# Mutating an antibody Fv against a cyanobacterial DUF4177 protein

The surface covered by this antibody Fv, on a DUF4177 domain-containing protein from Cyanophyceae, comprised several β-strands, a serine-threonine loop and part of a helix. It mixed hydrophobic side chains with polar and charged ones. All structures and binding effects described here were computed, not measured.

Target: MMQRFEYLTVYANAKGEYQTSTGIWRNMNHLGDLGWELISVVNDSSELVAFFKRSLPSDNQIIESDRS

Starting Fv: VH: EVQLVQSGAEVKKPGSSVKVSCKASGGININYALSWVRQAPGQGLEWMGGIDDIEGTLNYAQKFQGRVTITADESTSTAYMELSSLRSEDTAVYYCARDPVITFPQAFYSWGQGTLVTVSS VL: NFMLTQPHSVSESPGKTVTISCTRSSGSIGDTWVYWYQQRPGSAPTTVIYRNTNRPSGVPDRFSGSIDSSSNSASLTISGLKTEDEADYYCQSAEDDDYVLVFGGGTKLTVL

In silico complex, binder last:
């Protein structure tokens, strides 16, 4: 069974925040509420970069519905 | 190369509505970060509203609240802006523009080619 | 809720340097990202600076952006001016607490 994901990469900080599309810092829990899972945080020079994933339901649904 | 392709020019009467489309070519899902911006003849750029899919929000400029509706169809990578109760002051070029900062390192900026909407009595 | 004020027009000779200011009326210019757009007559805008200081691929390095917190302003600097730089330039920022974008009034650059 194929599980598909979408990915998000954002700037992060040590306060547990990510940077929004307009440059505002917001708590990562907001991303969690939208279904994003934190995968990894890397240090690139002096910036933290956070990688998130979220499940894509469409391919799972297609595979499962064909079994009727 | 990602391009935003908009629907063609329209001529409308006062009191009617217009719906402009904006399709992403090249495989980028437009539904995550998109703004609609208009420009009246000889005037500057004016933000109308936009979708920020990371934040789960859809916001409209206060000036257009109640007259503008922004929607998206992910299956066709197409966004739409509908402006109702048209008046002559709504004559403008309407642009879709990709919102810049959704994902690092894929922060692109693209503007559609623009759609002229003429409202004449 | 806030305004971005730009000079209405600026002019300078080829080969020289021009700076276009963008002053934020309330809230801090440094709390949200500033973008700069170039618009030639009859064309859609194109982005020349994103996230305060970065250039998209294909934008010459003679275009630079900066932020000045003390004057609550952003600046676009174009060095080595060419006649092809003659265009309208807009800055853009966002409200501090919501996804609401605001454009500056625009600056017409004339290269004499």
């Amino acid at each position: 069974m194929m599980q598909r994901f979408e990915y998000l990469t954002v700037y992060a900080n040590a306060k547990g925040e990510y940077q929004t599309s307009t440059g505002i810092w917001r708590n990562m829990n907001h991303l969690g509420d939208l279904g994003w899972e934190l995968i990894s945080v890397v240090n690139d020079s002096s910036e933290l970069v956070a990688f998130f994933k979220r499940s894509l339901p469409s391919d799972n649904q297609i595979i499962e519905s064909d079994r009727s | 190369e990602v391009q935003l392709v908009q629907s063609g020019a329209e001529v409308k009467k006062p009191g009617s509505s217009v719906k402009v489309s904006c399709k992403a070519s090249g495989g980028i899902n437009i539904n995550y970060a998109l703004s609609w911006v208009r420009q009246a003849p000889g005037q500057g750029l004016e933000w109308m509203g936009g979708i920020d899919d990371i934040e789960g929000t859809l916001n409209y400029a206060q000036k257009f609240q109640g007259r503008v509706t922004i929607t998206a169809d992910e299956s066709t990578s197409t966004a739409y802006m509908e402006l109702s109760s048209l008046r002559s002051e709504d004559t403008a070029v309407y642009y879709c523009a990709r919102d810049p900062v959704i994902t690092f390192p894929q922060a692109f900026y693209s503007w559609g080619q623009g759609t002229l909407v003429t409202v004449s009595s | 809720n806030f305004m971005l004020t730009q000079p209405h027009s600026v002019s300078e000779s080829p080969g020289k340097t021009v700076t276009i200011s963008c002053t934020r009326s309330s809230g801090s210019i440094g709390d949200t990202w500033v973008y700069w757009y170039q618009q030639r007559p009859g064309s859609a805008p194109t982005t020349v600076i994103y996230r305060n200081t970065n250039r998209p691929s294909g934008v010459p390095d003679r275009f630079s952006g900066s932020i000045d917190s003390s004057s609550n302003s952003a600046s676009l600097t174009i060095s080595g001016l060419k006649t092809e730089d003659e265009a309208d330039y807009y800055c853009q920022s966002a409200e501090d607490d919501d996804y609401v974008l605001v454009f500056g009034g625009g600056t017409k650059l004339t290269v004499l």

Numbering is sequential along each chain. Binder residues are marked VH or VL, and all others belong to the target.

In the starting model, VH E55 hydrogen-bonded to Y18 and H30 and formed a salt bridge with R26. Nearby in CDR-H2, VH D52 hydrogen-bonded to S21, VH D53 paired with R54, and VH I54 rested on L8. VL W33 lay across the loop around T22. Each candidate was built from and compared with the baseline, the best design so far.

## VL E95F, D96F and Y99S

With these CDR-L3 mutations, predicted affinity decreased. VL Y99 had rested against T22, while the two acidic residues only grazed I24. Losing the tyrosine ring may have mattered, but the candidate could not be placed reliably on the target.

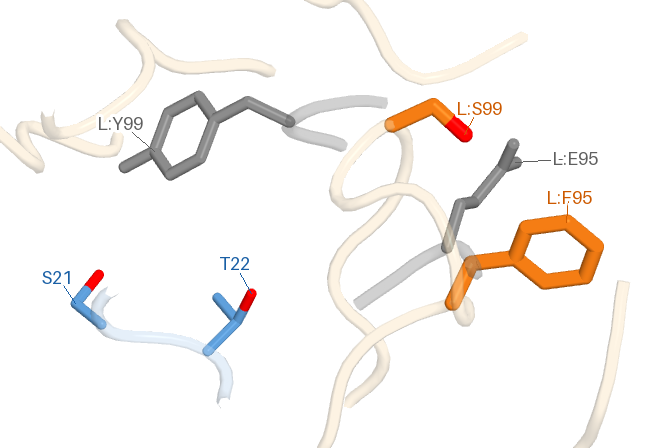
VL Y99S and E95F near target S21 and T22, with old side chains gray, new ones orange and target residues blue. Here and below, any dashes link polar atoms that lie close in one sampled model; the text follows the consensus of the predictions, so the two can differ.

## VH D52R, D99S and T103S with VL D31N

This candidate was expected to be a weaker binder. Arginine replaced the short aspartate that bonded to S21, and serine removed a methyl group from VH T103, which had leaned on L8. The other two positions had made only marginal contact. The new binding geometry was uncertain.

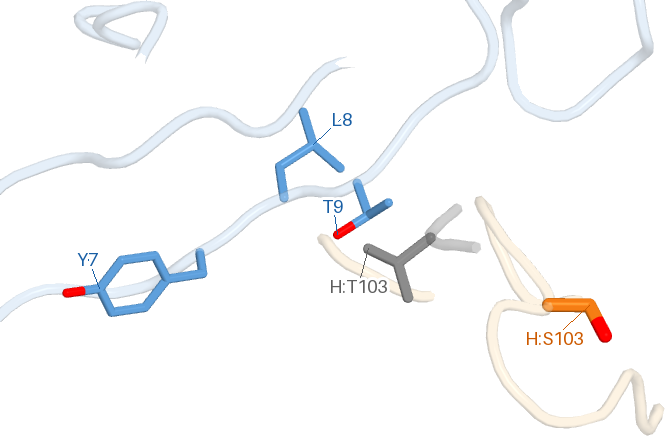
VH T103S, overlaid on the baseline pose, with target Y7, L8 and T9.

## VH F104Y and P105G with VL D96S

With these CDR-H3 and CDR-L3 mutations, predicted affinity increased, and the candidate became the baseline. The Fv shifted, and VH Y104 brushed D44 where phenylalanine had brushed T9. VH G105, like the proline, made no lasting contact, and VL S96 still only grazed I24. Such light contacts do not explain the gain, although glycine may have let CDR-H3 settle differently.

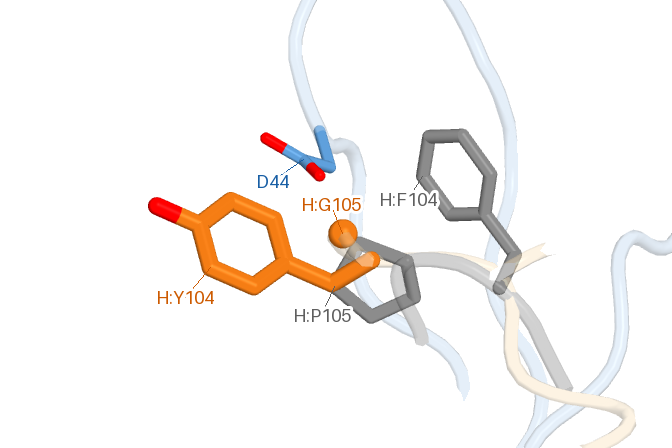
VH F104Y and P105G with target D44, the previous binder overlaid on the new pose.

## VH D52Q and T103N with VL T32L

The modelled interaction got weaker. In a shifted pose, VH N103 hydrogen-bonded to the T9 backbone, and VL L32 in CDR-L1 reached T22 as well as I24. However, the longer, neutral VH Q52 lost the bond to S21, which may have outweighed those additions.

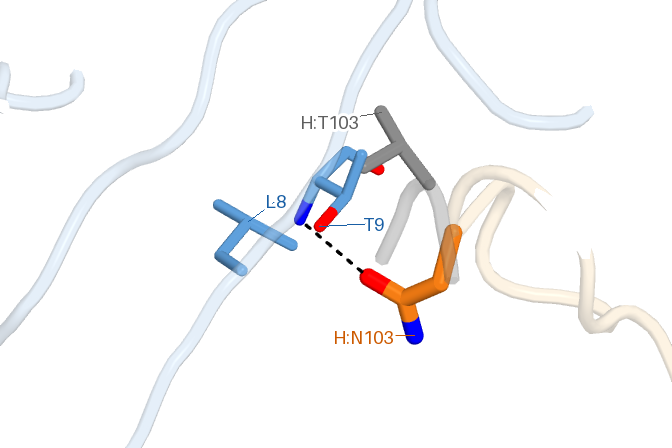
VH T103N with target L8 and T9, the baseline overlaid on the new pose.

## VH D52K, G56F and D99Q

Predicted affinity was far lower, and no dependable pose emerged. The mutations removed two carboxylates near S21, including its hydrogen-bond partner VH D52, and added a bulky ring where glycine had made no stable contact. Lysine's side chain cannot accept a hydrogen bond from serine, a possible contributor.

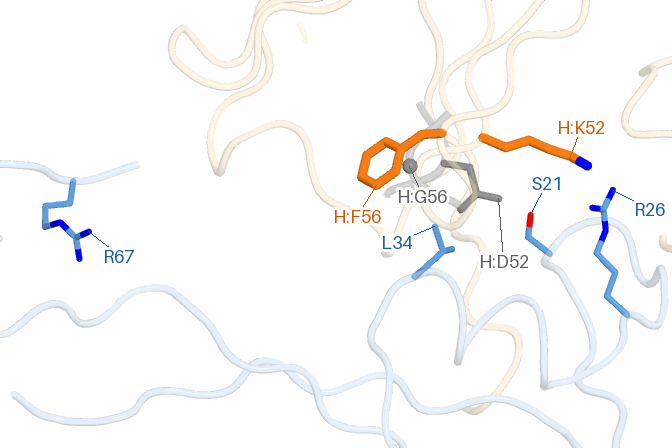
VH G56F and D52K with target S21, R26, L34 and R67.

## VH I51L with VL S96K and Y99L

This combination lowered predicted affinity. VH L51 stayed off the target and VL K96 remained at the fringe of I24, but VL L99 only skimmed T22, where tyrosine had packed. The shifted pose restored the salt bridge from VH D53 to R54, apparently too little to compensate.

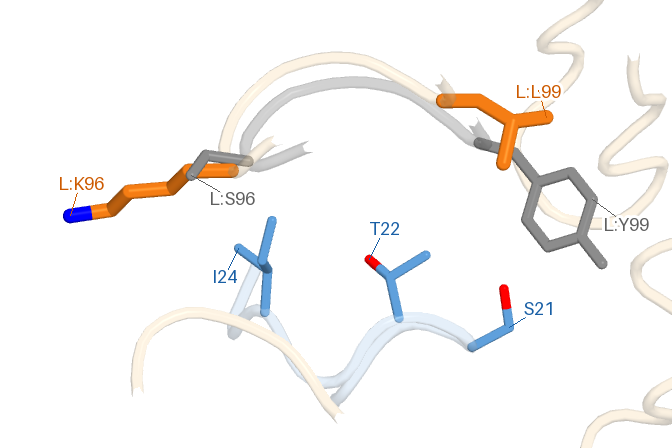
VL Y99L and S96K with target S21, T22 and I24.

## VH E55Q with VL T32D and Y99S

The modelled interaction got much weaker. Glutamine can form hydrogen bonds but lacks the charge that paired VH E55 with R26. VL T32D put a charge beside hydrophobic I24, and VL Y99S removed the ring from T22. Any of these could have hurt, and the new contacts could not be established.

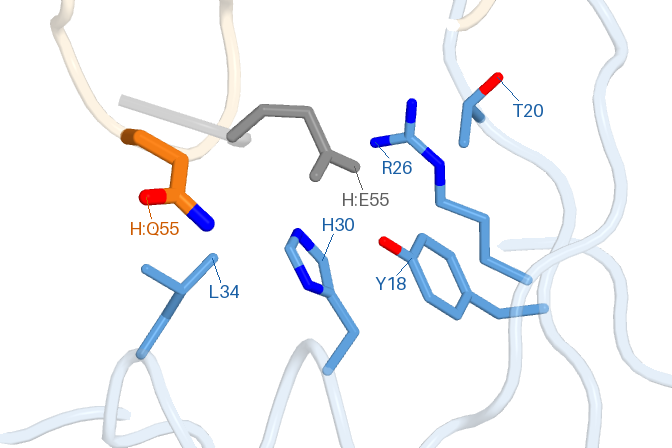
VH E55Q, overlaid on the baseline pose, with target Y18, T20, R26, H30 and L34.

## VH N31L, I102P and Q106Y with VL D97T

Predicted affinity decreased. As the Fv moved, VH L31 in CDR-H1 traded light contacts around Y7 for packing against I63, and VH P102 left T9 for T20 and S21. VH Y106 found no partner, while VL T97 kept a backbone bond to R26. These contacts offered no clear explanation.

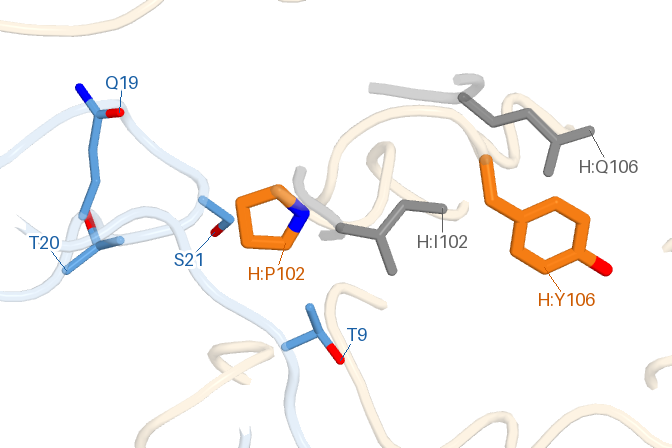
VH I102P and Q106Y with target T9, Q19, T20 and S21.

## VH N31L, I54V and T103P

With one mutation in each VH CDR, this candidate was expected to be a much weaker binder. All three positions had bordered the strand containing L8. Proline removes a backbone hydrogen-bond donor and may have distorted CDR-H3, but the pose was too uncertain to tell.

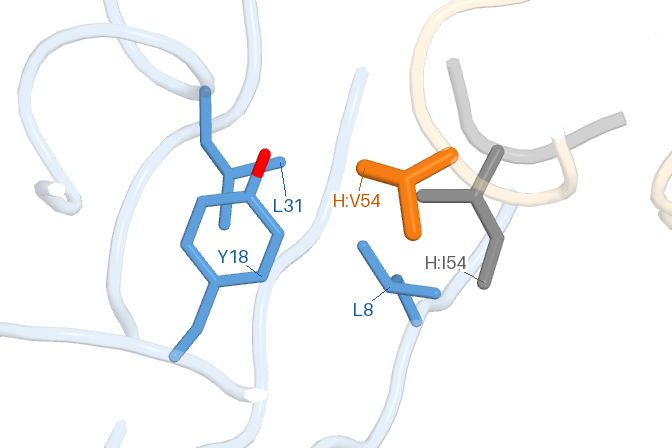
VH I54V with target L8, Y18 and L31.

## VH D52Y, I54V and T103Q

Here predicted affinity was lower. A large ring replaced the aspartate bonded to S21, the side chain on L8 shrank, and a longer polar residue replaced the threonine near V10. Crowding at S21 was plausible, though no reliable pose was available to support it.

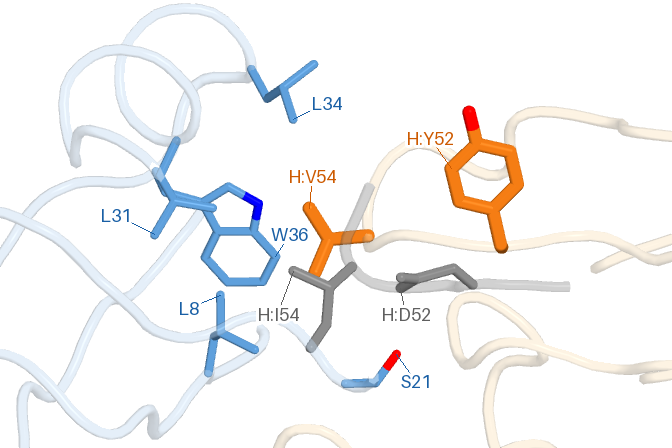
VH I54V and D52Y with target L8, S21, L31, L34 and W36.

## VH Y32D and I54V with VL W33Y and V100I

These mutations weakened the modelled interaction. VL Y33 preserved most of tryptophan's loop contacts, VH V54 still met L8, and VL I100 stayed clear of the target. However, VH D32 brought a negative charge close to E6, and the shifted pose cost VH E55 its side-chain bonds to Y18 and H30. Either could explain the decline.

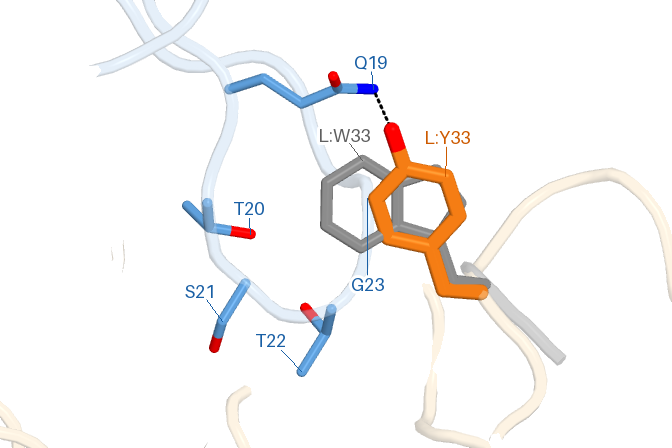
VL W33Y with target Q19 through G23.

## VH G56Y with VL D31V and S96Y

Predicted affinity decreased for this candidate. VH Y56 gained a hydrogen bond to R54, VL Y96 settled against I24, and VL V31 remained peripheral. The added contacts do not account for the result, a reminder that touching more of the target need not help.

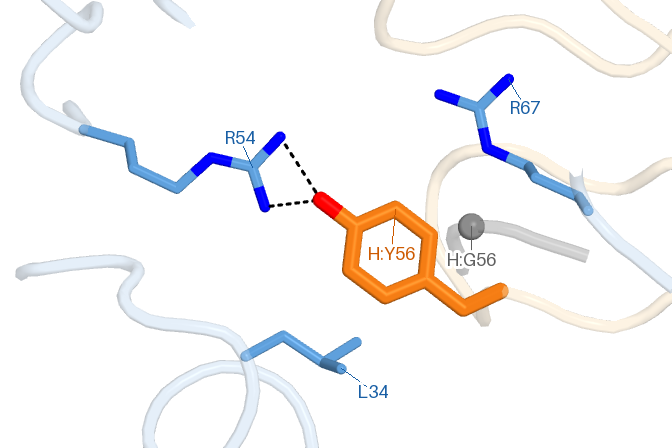
VH G56Y with target L34, R54 and R67.

## VH I51N with VL W33Q, D98W and L101H

Predicted affinity fell steeply, and the Fv had no trustworthy placement. Of the four original residues, only VL W33 had steadily engaged the target, covering Q19 and S21 through G23. Glutamine lacks that broad ring surface. Polar replacements for VH I51 and VL L101 might also have disturbed the Fv's own packing.

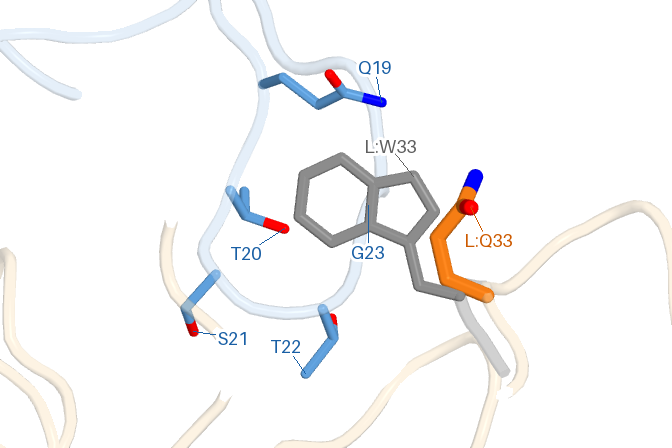
VL W33Q, overlaid on the baseline pose, with target Q19 through G23.

## VH I54V, G56E and F108L

The modelled interaction got much stronger, making this candidate the baseline. VH E56 formed a salt bridge with R54, where glycine had offered no side chain. In a shifted pose, VH V54 reached V10 and Y18 as well as L8, VH V101 met V10, and VH T103 bonded to Y11. VH L108 in CDR-H3 stayed off the target.

Charge pairing is an attractive explanation, since candidates with uncharged rings at VH position 56 had lost ground, as had three carrying VH I54V. Still, no mutation was tested alone.

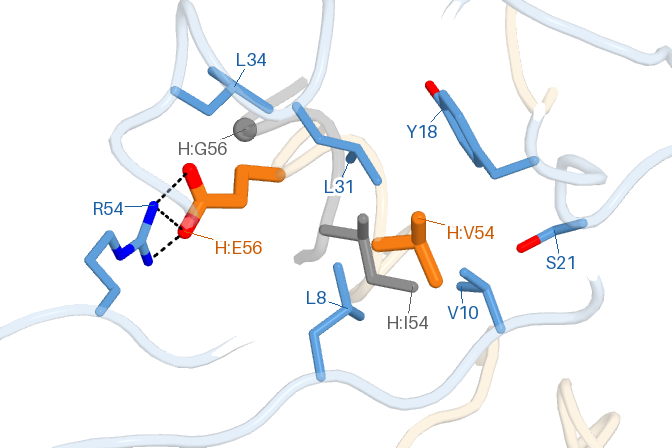
VH I54V and G56E with target L8, V10, Y18, S21, L31, L34 and R54.

## VH I28S and Y109E with VL G30S

This set made predicted affinity far lower. None of the positions held a lasting target contact before or after, so the effect was probably indirect, perhaps through loop support. The Fv moved, VH V54 and VH V101 both lost V10, and VH Y104 gained contacts with D44 and V49.

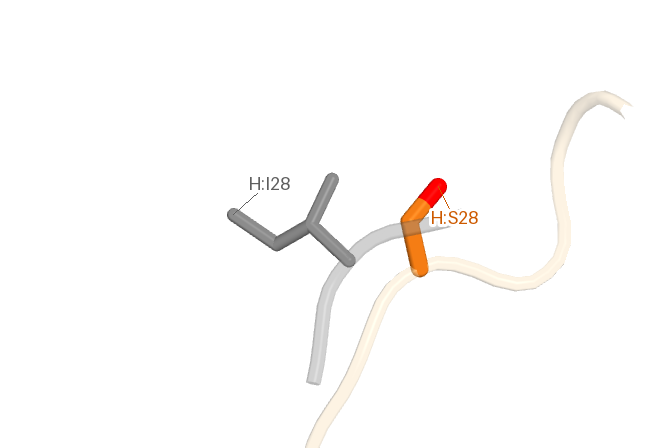
VH I28S, the baseline overlaid on the new pose, with no target residue near enough to draw.

## VH N31L, V101Y and I102E

The candidate was expected to bind much more weakly. VH N31 had touched L8 and hydrogen-bonded to the T9 backbone, and leucine did neither. VH I102 had covered T9, V10 and Y11, whereas glutamate only brushed T9. The larger VH Y101 spread to L8, T20 and S21, possibly displacing VH D52, which lost its S21 bond.

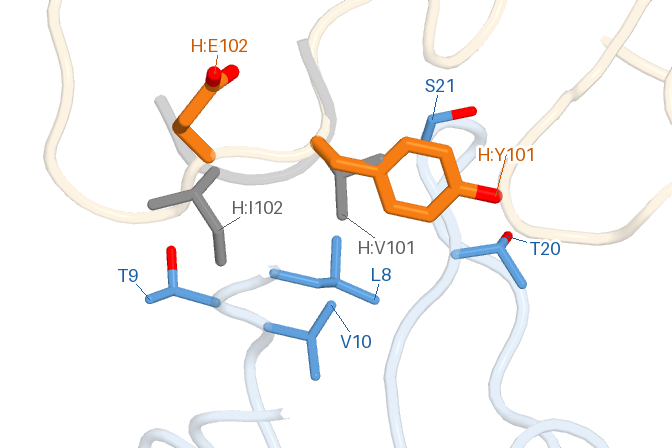
VH V101Y and I102E with target L8, T9, V10, T20 and S21, the baseline overlaid on the new pose.

## VH L58I and D99E with VL W33N

Predicted affinity went down. The conservative VH mutations left their own contacts unchanged. VL N33 kept the backbone bond to T22 but gave up tryptophan's packing against Q19 and T22. Although VL R51 gained contacts, including a salt bridge with E47, the lost ring and lost VH packing on V10 may have counted for more.

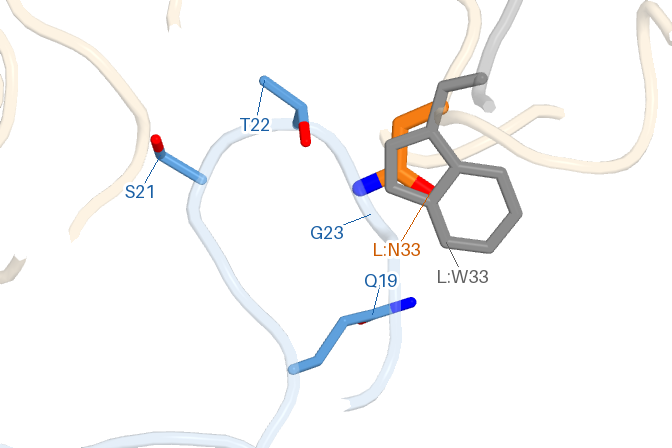
VL W33N with target Q19, S21, T22 and G23.

## VH D53T, L58I, D99E and T103V

Predicted affinity went up, and all four mutations were kept. VH V103 exchanged threonine's hydrogen bonds to Y11 for packing against T9, V10, Y11 and V49. Valine resembles threonine with a methyl in place of the hydroxyl, which may suit this largely hydrophobic patch. VH T53 and VH I58 made no stable contact and VH E99 still grazed S21, though indirect contributions remained possible.

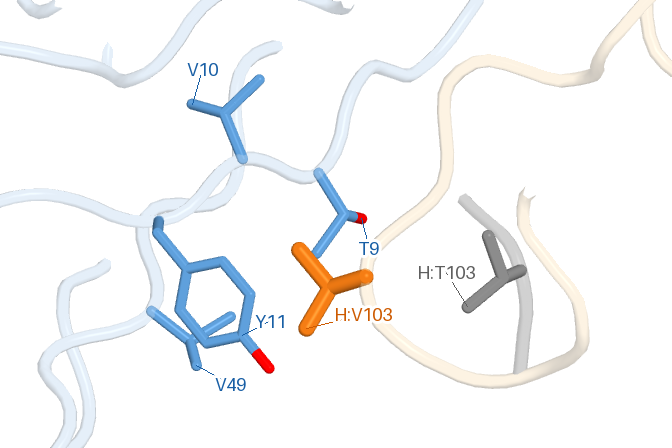
VH T103V with target T9, V10, Y11 and V49, the previous binder overlaid on the new pose.

## The resulting design

That last candidate was the best overall, with predicted affinity far higher than at the start and a confidently modelled interface. It carried VH D53T, I54V, G56E, L58I, D99E, T103V, F104Y, P105G and F108L, plus VL D96S.

Final Fv: VH: EVQLVQSGAEVKKPGSSVKVSCKASGGININYALSWVRQAPGQGLEWMGGIDTVEETINYAQKFQGRVTITADESTSTAYMELSSLRSEDTAVYYCAREPVIVYGQALYSWGQGTLVTVSS VL: NFMLTQPHSVSESPGKTVTISCTRSSGSIGDTWVYWYQQRPGSAPTTVIYRNTNRPSGVPDRFSGSIDSSSNSASLTISGLKTEDEADYYCQSAESDDYVLVFGGGTKLTVL

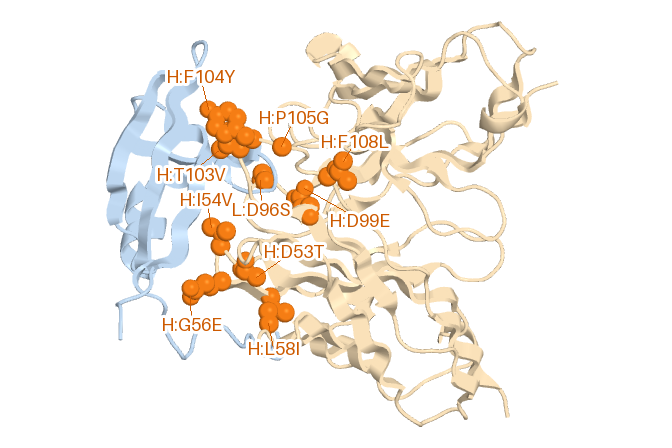
The final complex, target pale blue and binder pale orange, with side chains that differ from the start as orange spheres.

## What this target wants from a binder

The predictions favored acidic side chains facing the target's arginines and polar groups: VH D52 at S21, VH E55 at Y18, R26 and H30, VH E56 at R54, and VL D98 at R26. Along the strands they favored compact hydrophobic residues, VH V54 on L8 and VH V103 across T9 to Y11 and V49. Hydrogen bonds flanked these, from VH N31 to the Y7 backbone and from VH Y104 to D44. The loop around T22 was best served by the aromatic rings of VL W33 and VL Y99.

Because mutations came in groups, lessons about single positions are inferences. The predictions disfavored candidates that shrank those VL rings, replaced VH N31, D52 or E55, or put an acid at VH position 32 near E6. They also advised care with residues such as VH I28 and Y109, which may support the interface without touching the target.